Nanobody mutants against threonylcarbamoyl-AMP synthase

The target is threonylcarbamoyl-AMP synthase from Pseudomonadota: MTRYPASFRSIAAYLKSGGLIAYPTESCYGLGCDPLNRSAVRKLLRLKQRPQAKGLILIASDYRQLARYLQPLNESGQARLKADGAKAITYLMPVKKTAPRWLCGSHDTLAVRLTAHPLARQLCRGVKSALVSTSANLSGMRPAKTYAQCQSLFGKQVWVLPGCVGKRKIPSRILAWADGRTIR

The starting binder is a nanobody, numbered sequentially along its chain: QVQLVESGGALVQPGGSLRLSCAASGFTVRTEYMRWYRQAPGKEREWVAYIEPRSSDTSYEDSVKGRFTISRDDARNTVYLQMNSLKPEDTAVYYCAKDEDDYGFYDSFSWGQGTQVTVSS

Predicted starting complex, target first:
């Protein structure tokens, strides 16, 4: 397990200021930012040419980092979210009416995952926040899987954190929370 | 099975106009994010425009705003790129693309084979 070279206080301050990061996840590098910084989210969407209407995925180390966005979950729901996050499952979760529209797009749900990837989990814990997560690729190209690839593609605009991606070869599965229906 | 077939590429003089078409089969264009990309010789493929599902909402790369218009004809299941005031810098193979999902962590697309646009005097 690789240690991050900068303190989590430095990374957290950078995120709060609207900075973009790249970090390893289960299958590829992810691009991320502070979900509550609207200008950072818009900058990320522009970098990706991703319509805001599609919404974004949040990853977190634990449910408490997501609770502010979501309709309440009982203990069994929280346990399900954690267990399935360890299987790299992303859920479309019902949101509070106060959830930021720039995260949800045109949907009444928010895509979330409790990541079990060691470095991604450590990052969320260290900065004490959920993070926006989208693949580190330009416009339908193959996502970056190494630090060097990610630095080459994004290093001028994004703080690329070191580490190895997980062993998953395909993107996370996306399921609807209510009925478990496969979305992707 | 998803297919995208681009047509309408041609050799034109600077200042000219072209309309590219992208005939789609295996899915309904009205319900998908549809896009145009282009790739000039020796360069990376770059985004040109997209049109949102079920609406007239569009977005354009800065260098083509005001000159290019993406549209679709739901009855013909076809996406268009109207290109006006063409410049030599617009020379490229133009590709139509369909987004693979609305929520995906990955931005992956289905691609057409491309159509060549050449702008030279």

Every structure and binding effect described here is computed rather than measured.

The binder is first changed by p.Asp102Val + p.Phe105Tyr, both in the CDR3 loop, and predicted binding is impaired. Position 102 only grazes target Lys54 with either side chain. The ring at 105 trades target Ile57 for Leu56, Leu92 and Ala111, and the backbone hydrogen bond to target Ser135 disappears, which may explain the cost. The starting sequence remains the working design.

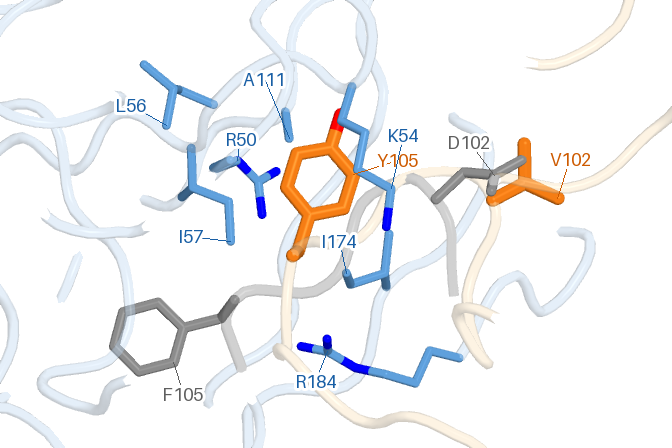
The p.Asp102Val + p.Phe105Tyr sites near target Lys54, Leu56 and Ile57, with old side chains gray, new ones orange and target residues blue. Each close-up shows one of several predicted models, with close polar atoms joined by dashes; the text goes by what most predictions agree on, which may be fewer bonds.

Relative to the working design, p.Tyr33Gln + p.Tyr106Trp makes the predicted interaction much weaker. Binder Tyr33, in CDR1, lies against target Pro51 and Lys54, while binder Tyr106 hydrogen-bonds to target Ser27 and touches Cys28, Ser135, Pro143 and Pro171. The mutant cannot be placed reliably, so either substitution could be responsible.

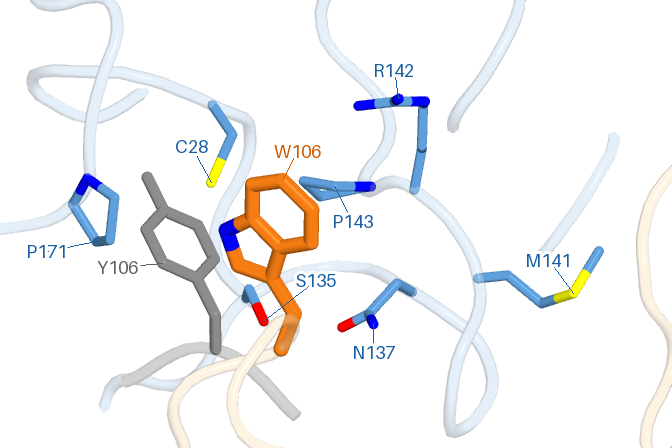
The p.Tyr106Trp site with target Cys28, Pro143 and Pro171.

The computed affinity conferred by p.Asp101Tyr + p.Asp102Tyr trails that of the working design. Binder Asp101 forms a salt bridge with target Arg184, which neutral tyrosine cannot reproduce. Lost charge pairing is a plausible cause, though the new contacts are uncertain.

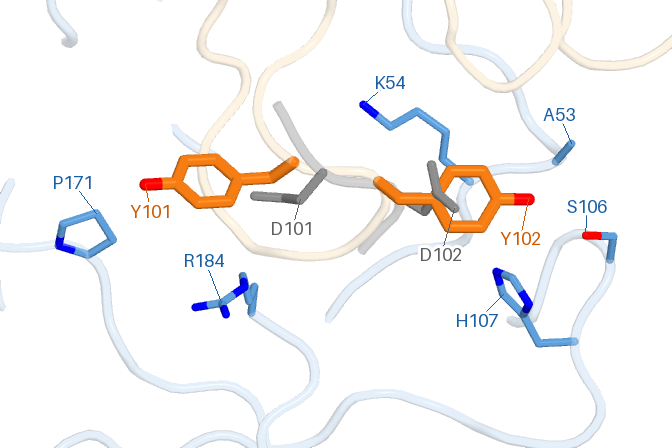
The p.Asp101Tyr + p.Asp102Tyr sites with target Lys54 and Arg184.

With p.Phe105Tyr + p.Phe109Ala, a large impairment of binding is predicted. Binder Phe109 covers target Ser139 and Gly140, small residues that let a flat ring approach the backbone. Alanine probably leaves this patch bare, but no dependable structure confirms it.

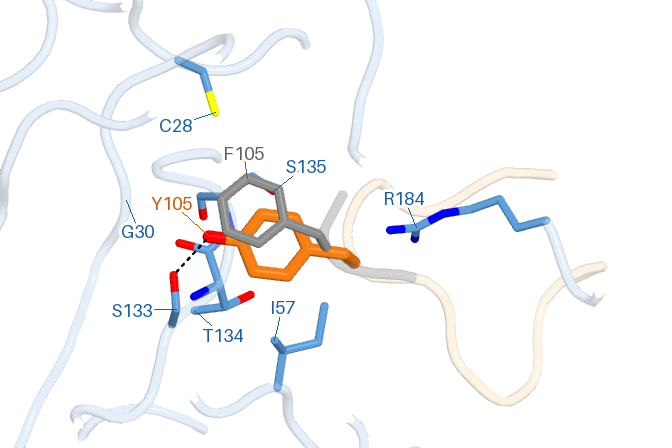
The p.Phe105Tyr site with target Cys28, Ile57 and Ser135.

The pair p.Asp102Trp + p.Tyr106Ser makes the modelled interaction much weaker than the working design's. Serine removes the ring that meets target Pro143 and Pro171, while tryptophan adds bulk near target Lys54. Aromatic rings stack well on proline, so lost packing is a reasonable inference, although the mutant's placement is unresolved.

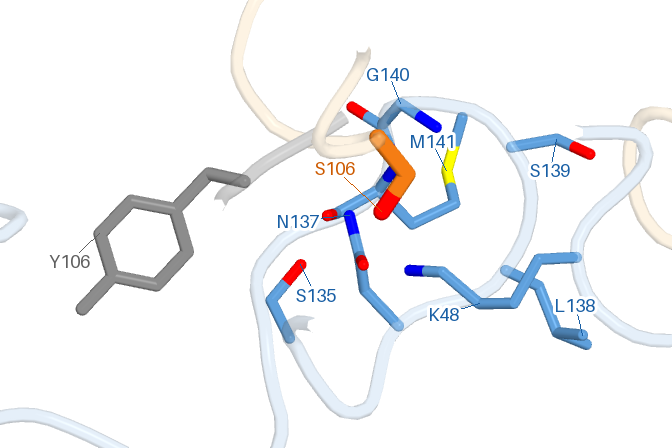
The p.Tyr106Ser site, laid onto the earlier pose, near target Ser135 and Asn137.

The expected affinity of p.Tyr103Gly + p.Phe105Tyr falls below that of the working design. Binder Tyr103 rests on target Leu92, His107 and Ile183. Glycine offers them no side chain and may loosen the loop, though the resulting geometry is unclear.

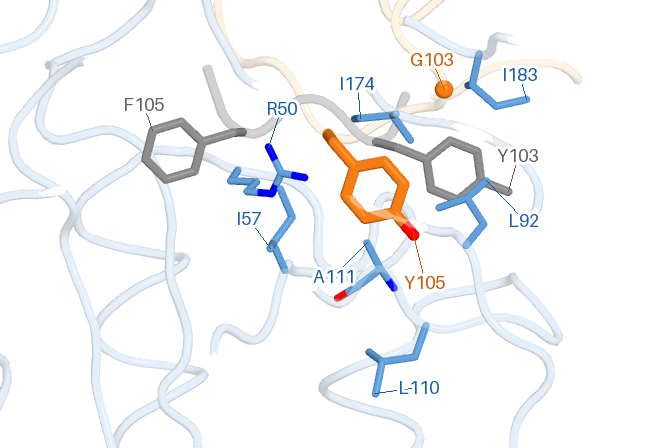
The p.Tyr103Gly + p.Phe105Tyr sites, laid onto the earlier pose, near target Ile57, Leu92 and Ile183.

The binder is changed by p.Glu32Ala + p.Phe105Tyr, and predicted binding is enhanced. Position 32, in CDR1, makes no lasting contact before or after. The ring at 105 leaves target Ile57 for Thr25, Cys28, Ser133 and Thr134, with backbone hydrogen bonds to Thr134 and Ser135. Binder Asp107 gains a salt bridge to target Lys54, while binder Asp62 loses its bridge to target Arg46. Since Tyr105 also appears in poorer mutants, its value may depend on its partner, or the gain may come from Ala32. Both mutations enter the working design.

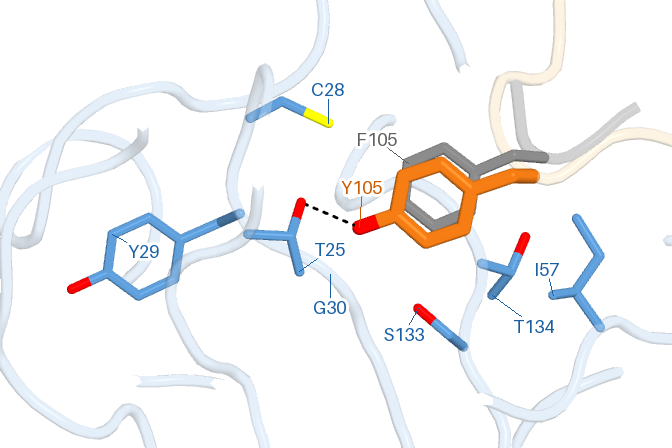
The p.Phe105Tyr site with target Thr25, Cys28, Ser133 and Thr134.

Relative to this new working design, p.Arg35Asn + p.Tyr106Val makes the predicted interaction much weaker. Binder Arg35 hydrogen-bonds to the backbone of target Gln49 but sits near the like-charged Lys54. The new contacts are unknown, but shortening this side chain and removing the ring at 106 apparently costs more than any relief of repulsion returns.

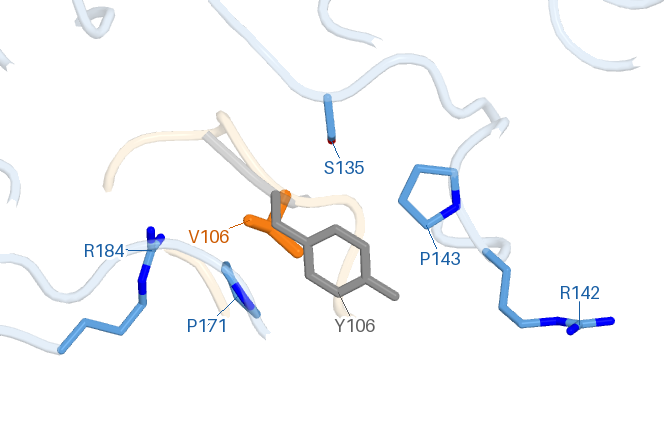
The p.Tyr106Val site, laid onto the earlier pose, near target Ser135, Pro143 and Pro171.

The computed affinity conferred by p.Tyr33Val + p.Gly104Tyr trails that of the working design. Binder Val33 keeps target Pro51 but loses Lys54, and binder Tyr104 reaches target Ile174, whereas glycine only brushes the surface. Binder Tyr105 also loses its backbone-to-backbone bond with target Ser135, suggesting that the added packing comes at the expense of the loop's fit.

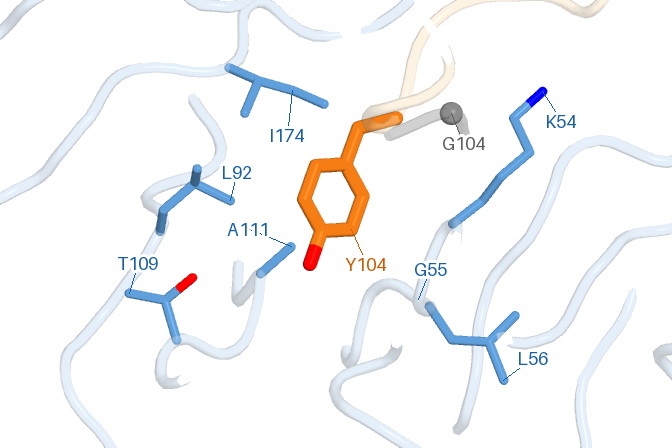
The p.Gly104Tyr site with target Leu56, Leu92 and Ile174.

After p.Asp102Ile + p.Phe109Ala, modelled binding is severely impaired. Binder Asp102 only skims target Arg50 and Lys54, so stripping the ring from target Ser139 and Gly140 seems the likelier cause. No reliable structure is available to check this.

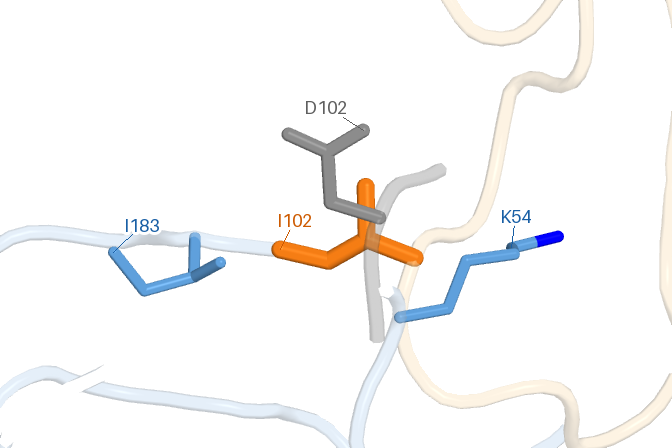
The p.Asp102Ile site with target Lys54 and Ile183.

Against the working design, p.Ala32Ser + p.Tyr103Gly is predicted to bind much more weakly. Binder Ala32 has no stable contact, whereas Tyr103 lies against target Leu92, Ile174 and Ile183 and hydrogen-bonds to His107. Vacating this largely hydrophobic patch probably matters most, though the mutant's position is uncertain.

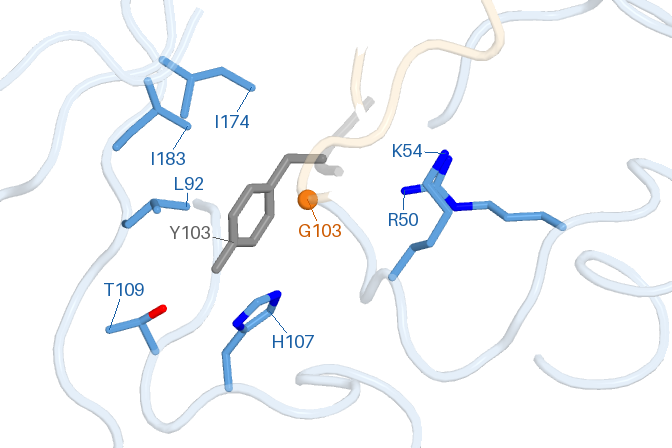
The p.Tyr103Gly site with target Leu92, His107, Ile174 and Ile183.

The expected affinity of p.Asp102Gly + p.Asp107Gln falls far short of the working design's. Binder Asp107 forms salt bridges with target Lys48, Arg50 and Lys54. No trustworthy arrangement emerges, but glutamine lacks the negative charge that suits this basic cluster, which could account for the decline.

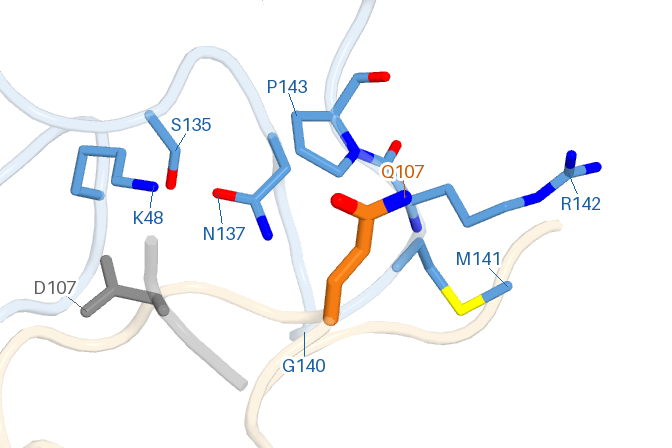
The p.Asp107Gln site, laid onto the earlier pose, near target Lys48, Ser135 and Asn137.

The binder is changed by p.Gly104Val + p.Tyr106Trp, and predicted binding suffers greatly. Binder Gly104 passes close to target Arg50, Ile57, Thr134 and Arg184, and binder Tyr106 already meets target Pro143 and Pro171. Enlarging both may crowd the loop, although its new conformation is undetermined.

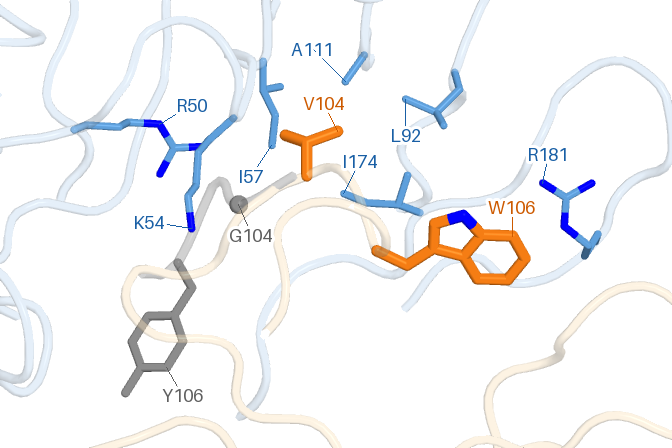
The p.Gly104Val + p.Tyr106Trp sites with target Arg50, Ile57 and Ile174.

Relative to the working design, p.Asp102Ile + p.Phe109Leu makes the computed interaction much weaker. Leucine is hydrophobic but may not replace a flat ring over target Ser139 and Gly140. The mutant has no clear placement, and binder Ile102 could also contribute.

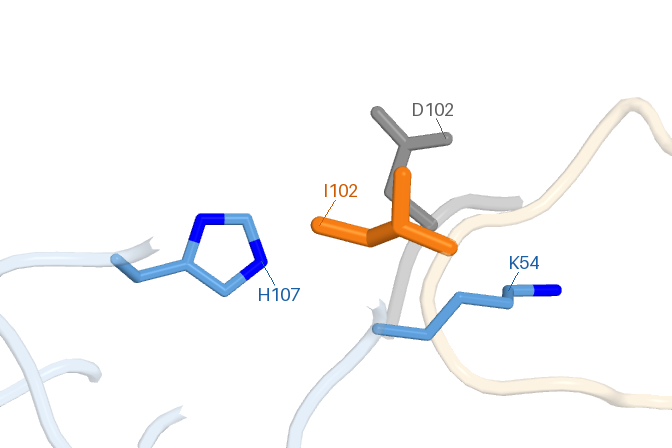
The p.Asp102Ile site with target Lys54 and His107.

The predicted affinity conferred by p.Asp102Val + p.Tyr105Gln far exceeds that of the working design. The binder shifts on the target. Position 102, previously marginal, now packs against target Arg184 and makes a backbone hydrogen bond to it. Binder Gln105 gives up the tyrosine's site around target Cys28 and Thr134 to lie against Arg184 too.

Nearby, binder Asp101 switches its salt bridge from target Arg184 to Arg50. Binder Tyr103 loses its hydrogen bond to target His107 but gains Gly55 and Leu56, and binder Arg35 escapes the like charge of target Lys54. Val102 did not improve the first mutant, so the benefit plausibly reflects the pair reseating the loop. Both mutations join the working design.

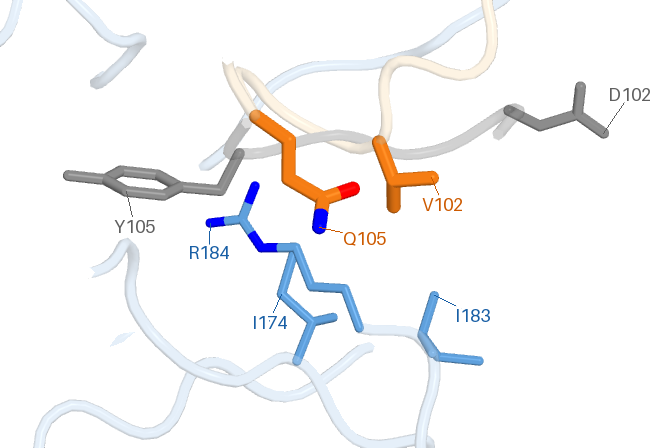
The p.Asp102Val + p.Tyr105Gln sites, with the old binder laid onto the new pose, near target Ile174, Ile183 and Arg184.

With p.Tyr33Trp + p.Gly104Tyr, a large impairment of binding is predicted. Binder Gly104 now makes a backbone hydrogen bond to target Ser135, and binder Tyr33 still rests on target Pro51 and Lys54. Extra bulk could disturb either site, but the mutant's contacts cannot be assigned, and neither mutation is kept.

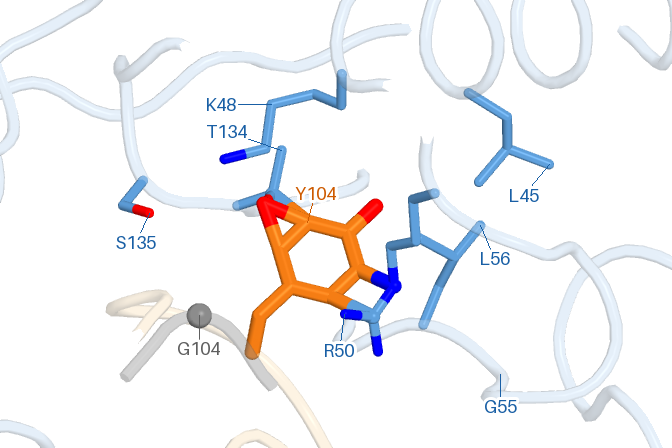
The p.Gly104Tyr site with target Arg50, Thr134 and Ser135.

The best design overall carries p.Glu32Ala + p.Asp102Val + p.Phe105Gln and is predicted to bind far better than the start: QVQLVESGGALVQPGGSLRLSCAASGFTVRTAYMRWYRQAPGKEREWVAYIEPRSSDTSYEDSVKGRFTISRDDARNTVYLQMNSLKPEDTAVYYCAKDEDVYGQYDSFSWGQGTQVTVSS

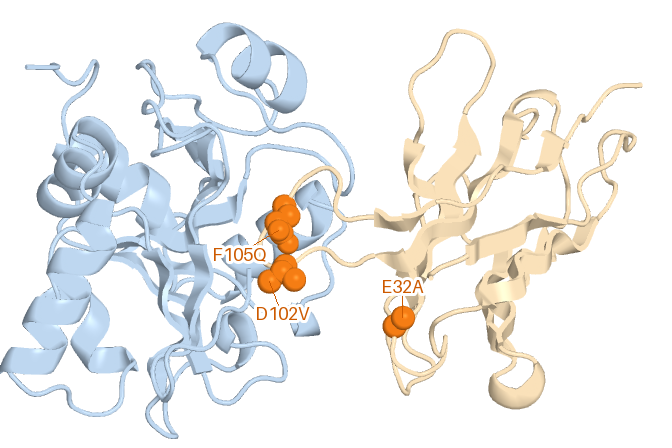
The final complex, with the target pale blue, the binder pale orange and side chains that differ from the start as orange spheres.

For this target, the predictions favor a binder that combines aromatic packing with acidic side chains. Its Tyr103 covers the hydrophobic patch around target Ile57, Leu92 and Ile174, its Tyr106 meets target Arg142 and Pro143, and its Phe109 lies over target Ser139 and Gly140. Outside CDR3, its Tyr33 and Tyr50 rest on target Pro51. Binder Asp99 and Asp101 pair with target Lys54 and Arg50, while valine at 102 and glutamine at 105 are favored together against target Arg184.

The predictions also favor keeping glycine at binder position 104. They disfavor replacing the rings at 33, 103, 106 and 109, or neutralizing aspartates engaged in salt bridges. Because mutations come in pairs throughout, each preference for a single position remains an inference.